Designing a minibinder against an actinomycete DUF1801 protein

The target, a DUF1801 domain-containing protein from Actinomycetes: MDAHEYVAAVPETHRALFERVDRLLREGRDDLETDLSYGILRYRRPGPARARRPALYLGVWEHGVSLYGWSADRDGGFGERHPDLLGGRGTLKLTQARAGEVPDEDLRALFAAALDGPQG

The starting minibinder, 78 residues long: SREEIIIELGFEVIEKNVDDEELLREFFDLMEEYLERFDPELASMARDIYDDAMEIKNYKLVRIFLAELFKDVLEELQ

Backbone model:
């Protein structure tokens, strides 16, 4: 399965949420690369194949959309503004019920911190 | 050794298309423990992905995830 097939298989119940997150990830990043890694979507800045590059991982699950691979200490203030949306060891969990509580600007700030900032 | 157990379980789980949740969890737990020594950020992310994938009990998806993580563990063992 490739990234295109993963996207095509996103359930109807989560499609609007997925498309919102995907759009915000790609906003201002026309060269963002997308593939599958660990069975889920990986969004990466362009770069050498063997270099560590800024990346975010997105999984579509029964609860909604989860975002992985970002750092709590470089999150554009997201964790401070939305601590109740964090699960596990630093995963953002967006459900259909809770996604309306998050302004697009807060997601943009998180994505900028994760994808556009200095390497950690 | 734990490394030998990881390798044996990995080939069994992946080659035999195992759907046994207990065996899948044991395999993941051993890999996570190993990775915490060498790539704790990956280990942390892997735990969160595993938990989300296992919550829906799609064992084929879990095996795909574990197979890719297993490749990373095997490369570290080299």
């Amino acid at each position: 399965m490739d990234a295109h097939e993963y996207v095509a298989a996103v359930p109807e119940t989560h499609r609007a949420l997925f498309e919102r997150v995907d759009r915000l990830l790609r906003e201002g990043r026309d060269d963002l690369e997308t593939d599958l890694s660990y069975g889920i979507l990986r969004y990466r800045r362009p770069g050498p194949a063997r270099a560590r590059r800024p990346a975010l991982y997105l999984g579509v699950w029964e609860h909604g959309v989860s975002l992985y691979g970002w750092s709590a200490d470089r999150d554009g203030g997201f964790g401070e503004r939305h601590p109740d949306l964090l699960g596990g060891r630093g995963t953002l969990k967006l459900t259909q019920a809770r996604a309306g509580e998050v302004p697009d600007e807060d997601l943009r700030a998180l994505f900028a911190a994760a994808l556009d900032g200095p390497q950690g | 050794s734990r490394e030998e157990i990881i390798i044996e379980l990995g080939f069994e789980v992946i080659e035999k298309n195992v759907d046994d949740e207990e065996l899948l969890r044991e395999f993941f737990d051993l890999m996570e423990e190993y990775l915490e020594r060498f790539d704790p950020e990956l280990a942390s992310m892997a735990r969160d992905i595993y938990d989300d994938a296992m919550e829906i009990k799609n064992y084929k998806l879990v095996r795909i995830f574990l197979a890719e993580l297993f490749k990373d563990v095997l490369e570290e063992l080299q």

The site spans target strands bearing Ile40, Ser66, Tyr68 and Lys93, and loops bearing Tyr38, Trp61 and Arg89. The binder's third helix lies across it, its fourth meets target Tyr38 and Trp61, and its second reaches target Arg89. All structures and binding changes here are a model's predictions, not measurements.

Each trial makes substitutions in the reference, the best binder so far, which changes only when a variant scores above it.

Trial 1. What happens with glutamate in place of both Ser44 and Asp52, in helix 3?

Prediction: The variant scores below the reference. Glu52 keeps the aspartate's partners. Glu44 gains a salt bridge to target Arg89, but binder Glu32 and Glu36 lose theirs, possibly a poor exchange.

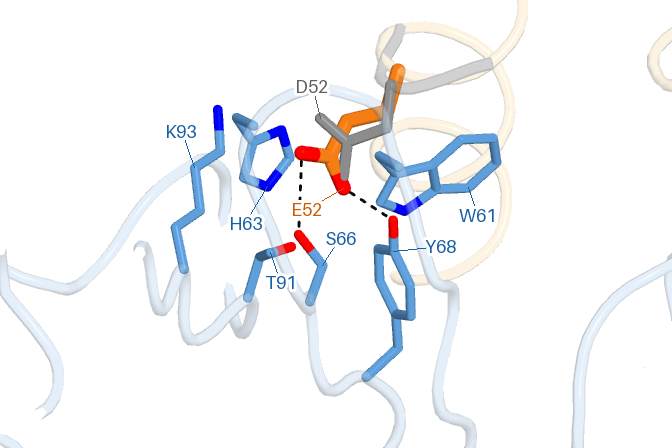
Glutamate (orange) in place of Asp52 (gray), with target residues including Trp61, Ser66, Tyr68 and Lys93 in blue. Only one of the repeated predictions is pictured each time, with dashes for its possible hydrogen bonds; the discussion ignores those that don't recur across predictions.

Trial 2. What about isoleucine in place of Glu36 in helix 2, and arginine in place of Glu68 in helix 4?

Prediction: Predicted affinity is far lower. Isoleucine cannot keep the salt bridge to target Arg89, and arginine gives up hydrogen bonds to target Ser37 and the Tyr38 backbone. Either loss could matter.

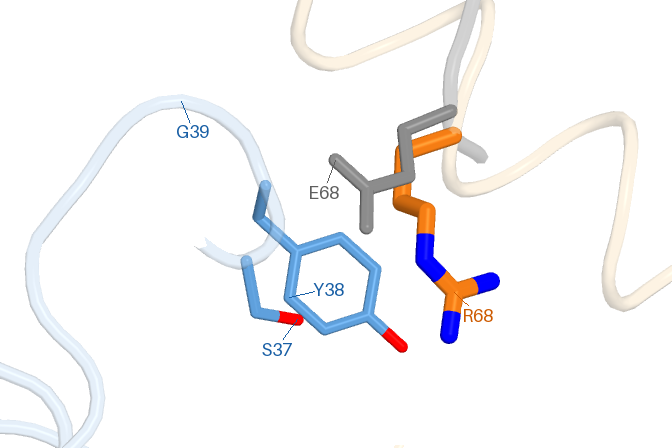
Arginine in place of Glu68, beside target Ser37, Tyr38 and Gly39.

Trial 3. How does the binder fare with glutamine in place of Ala53 and serine in place of Glu68?

Prediction: It scores about level, and the reference stays. Gln53 still rests on target Trp61. Serine loses target Ser37 but keeps the hydrogen bond to the Tyr38 backbone, perhaps the more useful one.

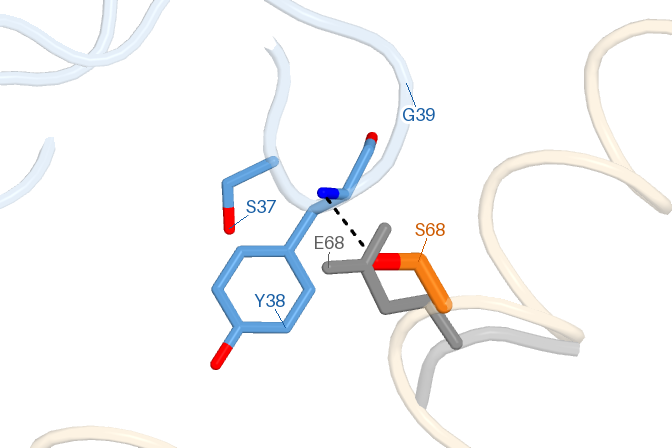
Serine in place of Glu68, beside target Ser37, Tyr38 and Gly39.

Trial 4. What follows from alanine in place of Asp52 and tryptophan in place of both Glu68 and Asp72?

Prediction: Binding is far less likely, by the model. The original acids hydrogen-bond to target Ser66, Tyr68, Ser37 and Tyr38. The variant cannot be placed reliably, so disruption of those bonds is only a plausible explanation.

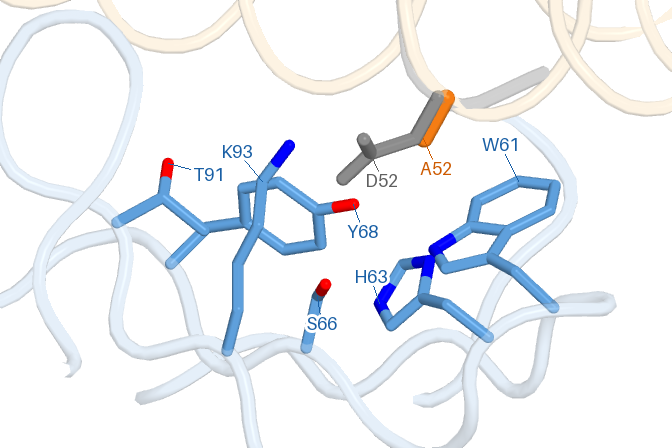
Alanine in place of Asp52, overlaid on the earlier design's pose near target Ser66, Tyr68 and Lys93.

Trial 5. What about serine in place of Asp52 and leucine in place of Phe65?

Prediction: Predicted affinity is essentially unchanged, and neither substitution is kept. Serine retains a hydrogen bond to target Tyr68 while losing Ser66 and Lys93, suggesting that the charge is dispensable. Leucine, like phenylalanine, lies against target Tyr38.

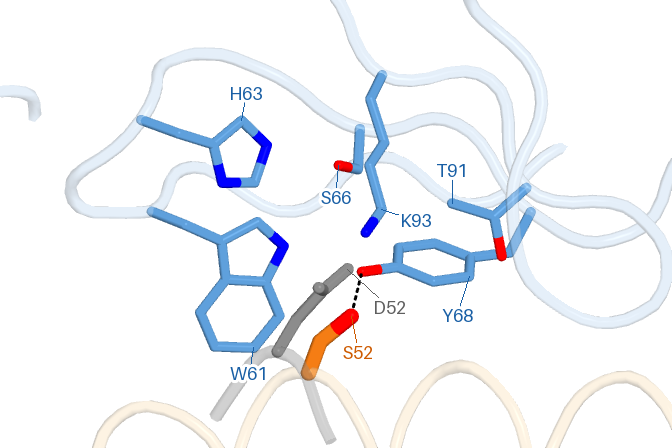
Serine in place of Asp52, near target Trp61, Ser66, Tyr68 and Lys93.

Trial 6. What happens with aspartate in place of Ser44 and tyrosine in place of Ile56, both in helix 3?

Prediction: The variant scores above the reference and replaces it. Asp44 adds a salt bridge to target Arg89 without displacing binder Glu32 or Glu36. Tyr56 keeps isoleucine's contact with target Trp61 and Glu62, and its hydroxyl allows hydrogen bonds to the side chain and backbone of target His63. Either substitution, or both, may be responsible.

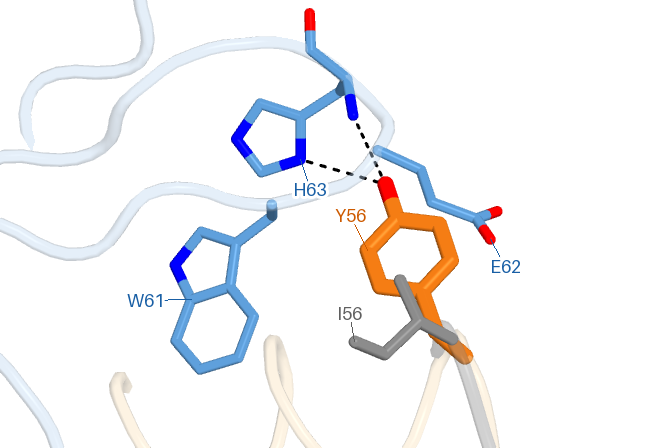
Tyrosine in place of Ile56, beside target Trp61, Glu62 and His63.

Trial 7. How does the binder fare with glutamate in place of Ala43 and lysine in place of Leu69?

Prediction: It scores far below the reference. Position 43 loses its glancing contact with target Arg89, and binder Glu32 and Glu36 lose their salt bridges there. Lys69 presses on target Tyr38, which leucine only grazed, perhaps putting charge where a hydrophobic group fits better.

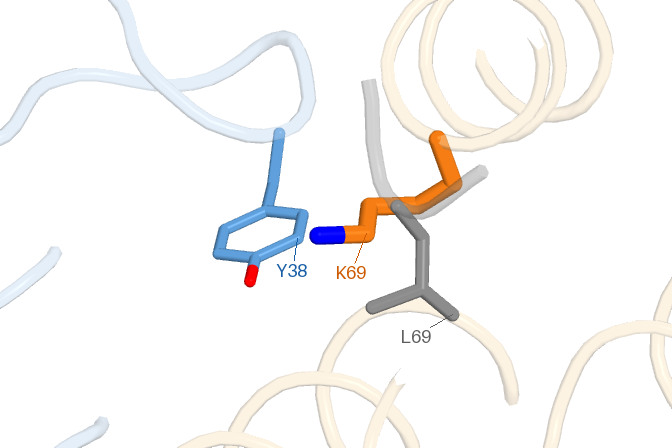
Lysine in place of Leu69, beside target Tyr38.

Trial 8. What about asparagine in place of Asp52 and glycine in place of Leu61?

Prediction: Predicted affinity is lower. Asparagine keeps the hydrogen bonds but not the salt bridge to target Lys93, a loss tolerated in trial 5. That casts suspicion on glycine, which abandons target Gly39 and Trp61 and may loosen helix 4.

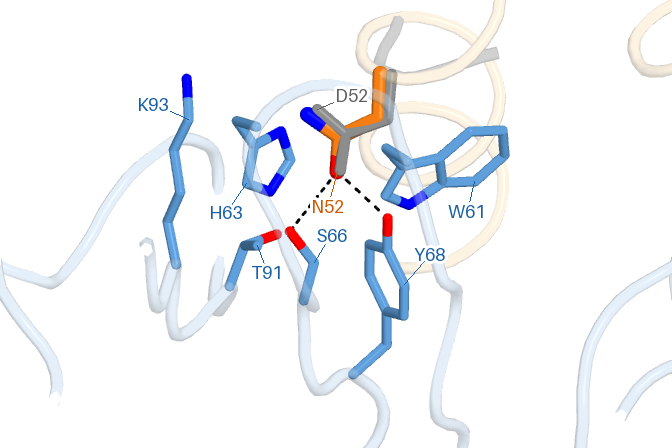
Asparagine in place of Asp52, near target Ser66, Tyr68 and Lys93.

Trial 9. What follows from leucine in place of Ala43, glutamate in place of Asp48 and glutamine in place of Glu68?

Prediction: This variant is less likely to bind, by the model. Glu48 loses the hydrogen bond to the target's Gly90 backbone, suggesting that this loop suits the shorter acid. Leu43 finds no lasting partner, Gln68 still bonds to target Tyr38, and binder Glu32 and Glu36 part from target Arg89.

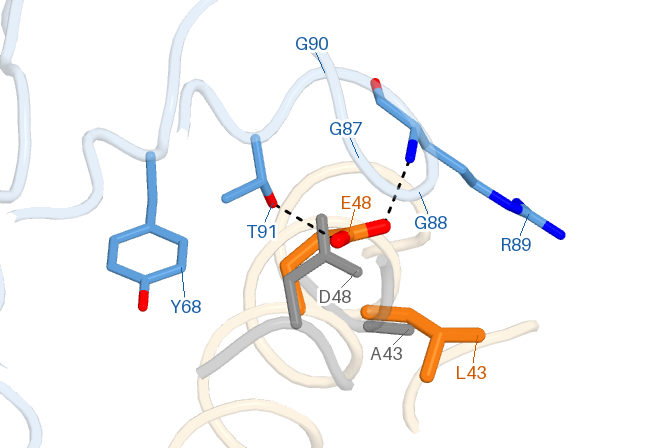
Glutamate in place of Asp48 and leucine in place of Ala43, near target Arg89, Gly90 and Thr91.

Trial 10. What happens with tryptophan in place of Asp48 and valine in place of Ile49?

Prediction: The pair scores far below the reference. Valine preserves contact with target Ile40 and Tyr68. Tryptophan lies against the loop but forfeits aspartate's hydrogen bonds to target Arg89, Gly90 and Thr91, probably the greater cost. Binder Asp44 also loses its salt bridge.

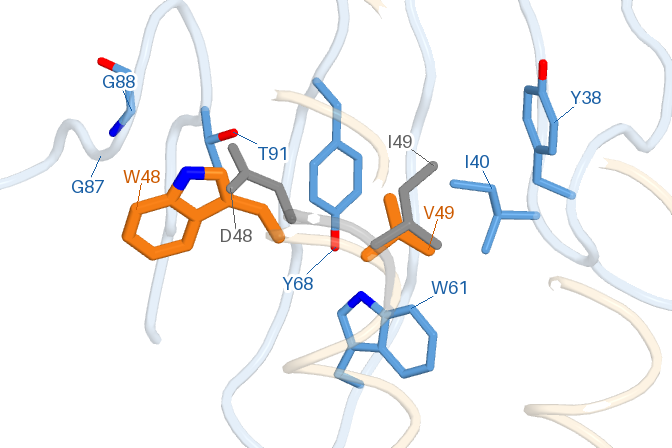
Tryptophan in place of Asp48 and valine in place of Ile49, near target Ile40, Tyr68, Gly88 and Thr91.

Trial 11. What about phenylalanine in place of Glu32 and glutamate in place of Asp72?

Prediction: Affinity is predicted to be lower. Phe32 cannot form the salt bridge to target Arg89, and Glu72 touches target Tyr38 without aspartate's hydrogen bond. Both losses may contribute.

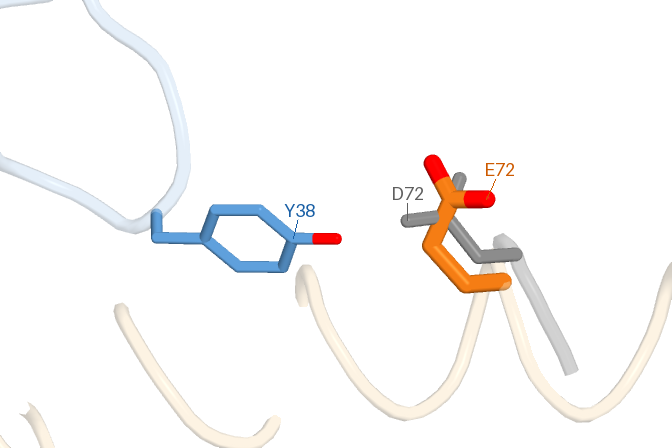
Glutamate in place of Asp72, beside target Tyr38.

Trial 12. How does the binder fare with methionine in place of Glu32, glutamine in place of Leu42 and glutamate in place of Ile64?

Prediction: It is far less likely to bind, by the model. Gln42 adds a hydrogen bond to target Tyr38, but Met32 loses target Arg89 and Glu64 no longer grazes target Gly39. Making hydrophobic positions polar may also unsettle the helices.

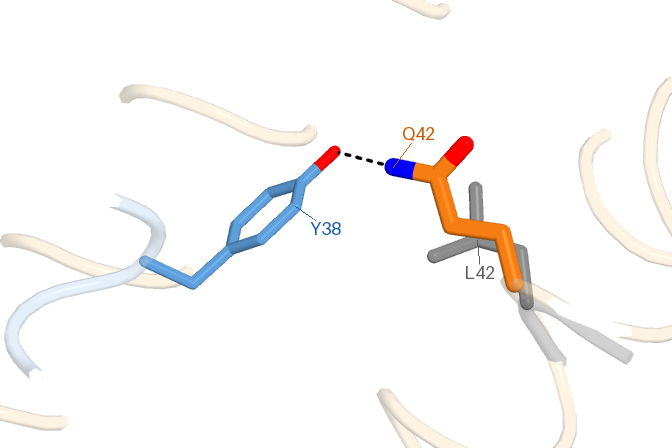
Glutamine in place of Leu42, beside target Tyr38.

Trial 13. What follows from alanine in place of Glu32, glycine in place of Asp52 and aspartate in place of Ile64?

Prediction: Predicted affinity is much lower. Glycine sheds the bonds to target Ser66, Tyr68 and Lys93 and may weaken helix 3. Asp64 has no stable partner. Target Arg89 pairs with binder Asp48 but loses its bridges to positions 32, 36 and 44.

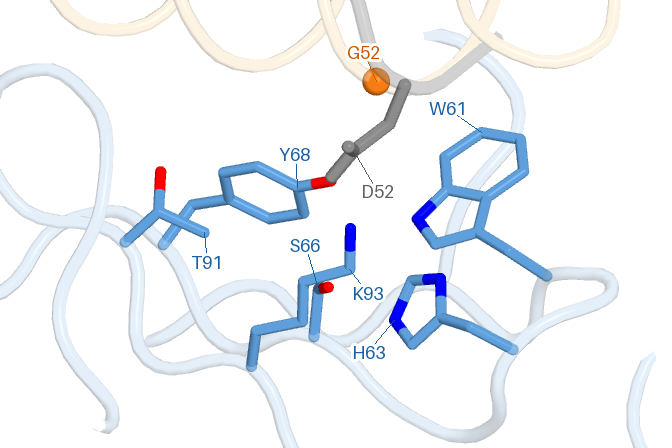
Glycine in place of Asp52, near target Trp61, Ser66, Tyr68 and Lys93.

Trial 14. What about threonine in place of Asp48, glycine in place of Leu61 and methionine in place of Leu69?

Prediction: The variant scores far below the reference. Threonine makes none of aspartate's hydrogen bonds to the target's Arg89 loop, and glycine again loses target Trp61. Methionine's closer contact with target Tyr38 evidently does not compensate.

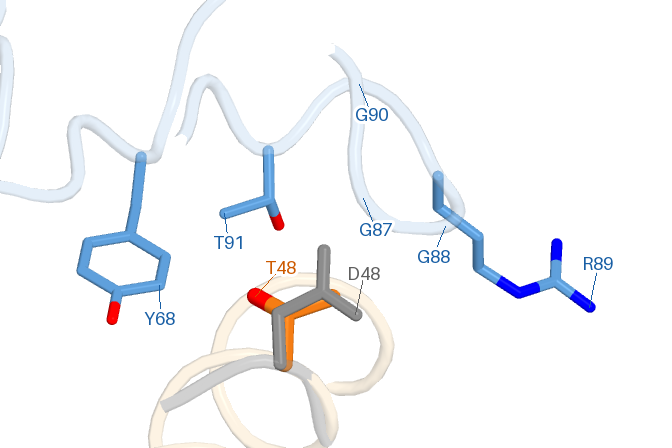
Threonine in place of Asp48, near target Tyr68, Arg89, Gly90 and Thr91.

Trial 15. What happens with alanine in place of both Leu61 and Phe65, and aspartate in place of Glu68?

Prediction: Predicted affinity is higher, and this becomes the reference. Ala61 still touches target Trp61, Ala65 only brushes target Tyr38, and Asp68 keeps the bond to that tyrosine's backbone. Binder Ala46 and Ile49 now meet the tyrosine as Leu42 leaves it, and binder Glu55 pairs with target Lys93. Smaller side chains on helix 4 may let helix 3 settle better, though no single substitution can be credited.

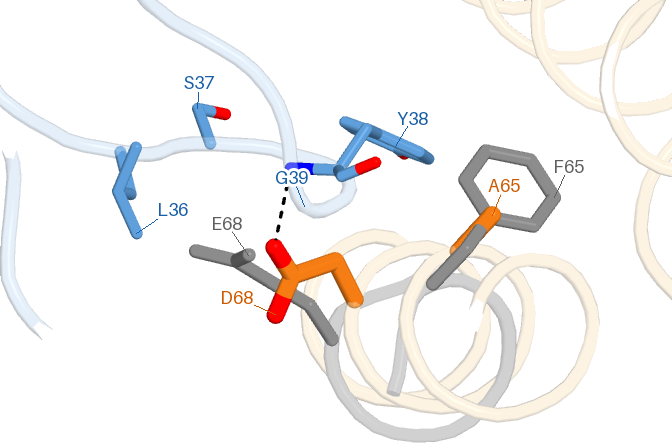
Aspartate in place of Glu68 and alanine in place of Phe65, beside target Ser37, Tyr38 and Gly39.

Trial 16. How does the binder fare with histidine in place of Leu69 and tyrosine in place of Phe70?

Prediction: By the model, binding is much less likely. His69 adds a hydrogen bond to target Tyr38 and position 70 stays off the interface, so the contacts explain little. The added polarity may disturb the binder's own core.

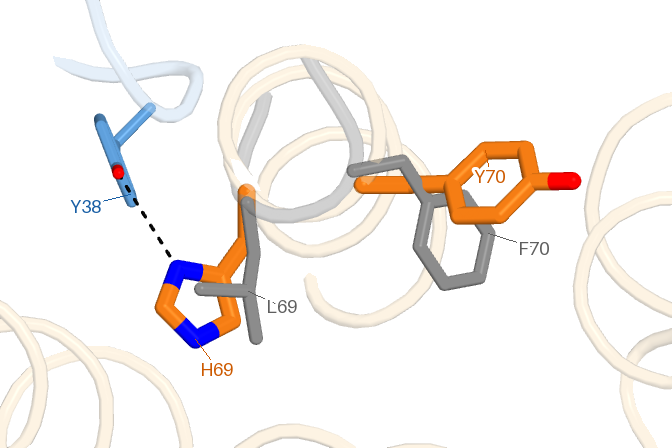
Histidine in place of Leu69 and tyrosine in place of Phe70, with target Tyr38.

Trial 17. What about lysine in place of Ile49 and valine in place of Ala53?

Prediction: This pair scores far below the reference. Ile49 had nestled among target Tyr38, Ile40 and Tyr68, and Ala53 against target Trp61. No dependable arrangement emerges for the variant, but burying a charge in that hydrophobic patch would probably be costly.

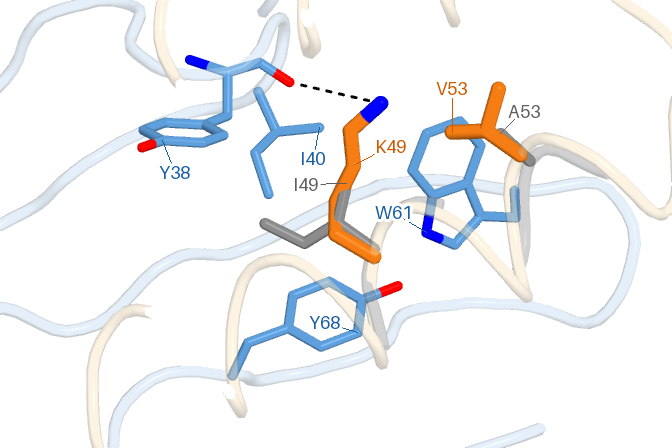
Lysine in place of Ile49 and valine in place of Ala53, with target Tyr38, Ile40, Trp61 and Tyr68.

Trial 18. What follows from lysine in place of Glu3, glycine in place of Asn58 and histidine in place of Leu69?

Prediction: Predicted affinity is far lower. Lys3, in helix 1, is off the interface, and Gly58, in a loop, loses a faint contact with target Trp61. His69 again bonds to target Tyr38. Its recurrence makes it a suspect, although it is never tested alone.

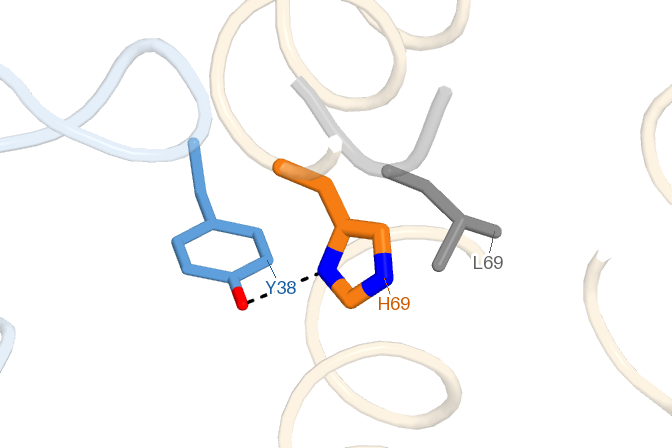
Histidine in place of Leu69, beside target Tyr38.

Trial 19. What happens with aspartate in place of Glu15, alanine in place of Leu30 and glutamine in place of Ala53?

Prediction: The variant scores far below the reference. Gln53 keeps contact with target Trp61, as in trial 3, and positions 15 and 30 lie off the interface. Binder Asp48 loses packing against target Tyr68 and Arg89, perhaps because trimming Leu30 shifts the fold, but the cause is unclear.

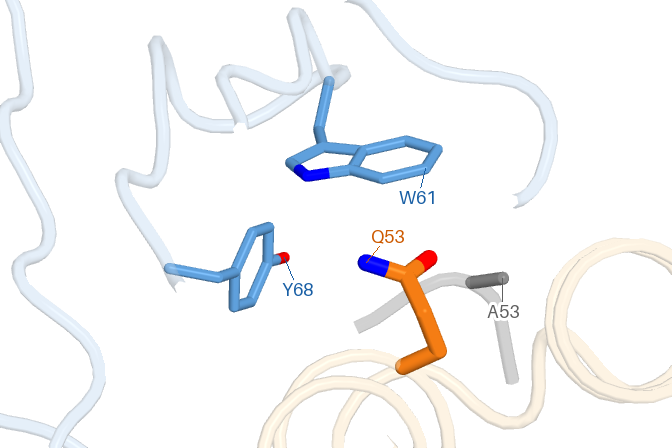
Glutamine in place of Ala53, near target Trp61 and Tyr68.

The best design carries Asp44, Tyr56, Ala61, Ala65 and Asp68 from trials 6 and 15, and its predicted affinity is far higher than the starting binder's.

Its sequence: SREEIIIELGFEVIEKNVDDEELLREFFDLMEEYLERFDPELADMARDIYDDAMEYKNYKAVRIALADLFKDVLEELQ

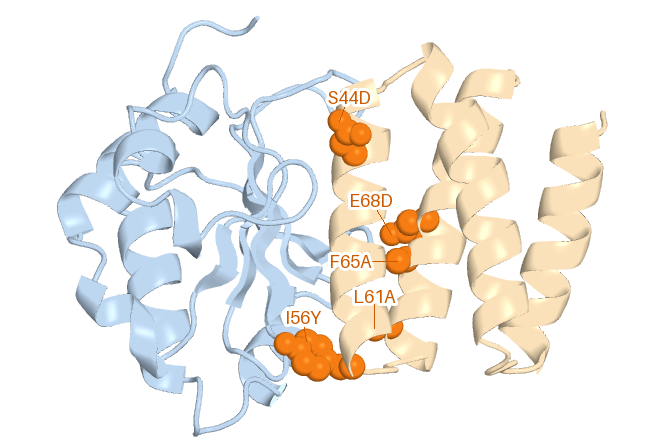
The final complex, with the target pale blue, the binder pale orange and side chains that differ from the start as orange spheres.

The predictions favor an interface carried by binder helix 3. Hydrophobic Met45 and Ile49 cover target Tyr38 and Tyr68, while a short acid at 48 hydrogen-bonds to the target's Arg89 loop. Position 52 appears to need a hydrogen-bonding group more than a charge. Acids at 32 and 44 complement target Arg89, and tyrosine at 56 spans target Trp61 and His63. On helix 4, the favored combination is alanine at 61 and 65, leucine at 69, and aspartates at 68 and 72 bonding to target Tyr38.

The predictions disfavor replacing Asp48, putting glycine at 52 or 61, placing positive charge at 49, 68 or 69, and stripping away the acids around target Arg89. Because the substitutions always come in groups, each of these preferences remains an inference.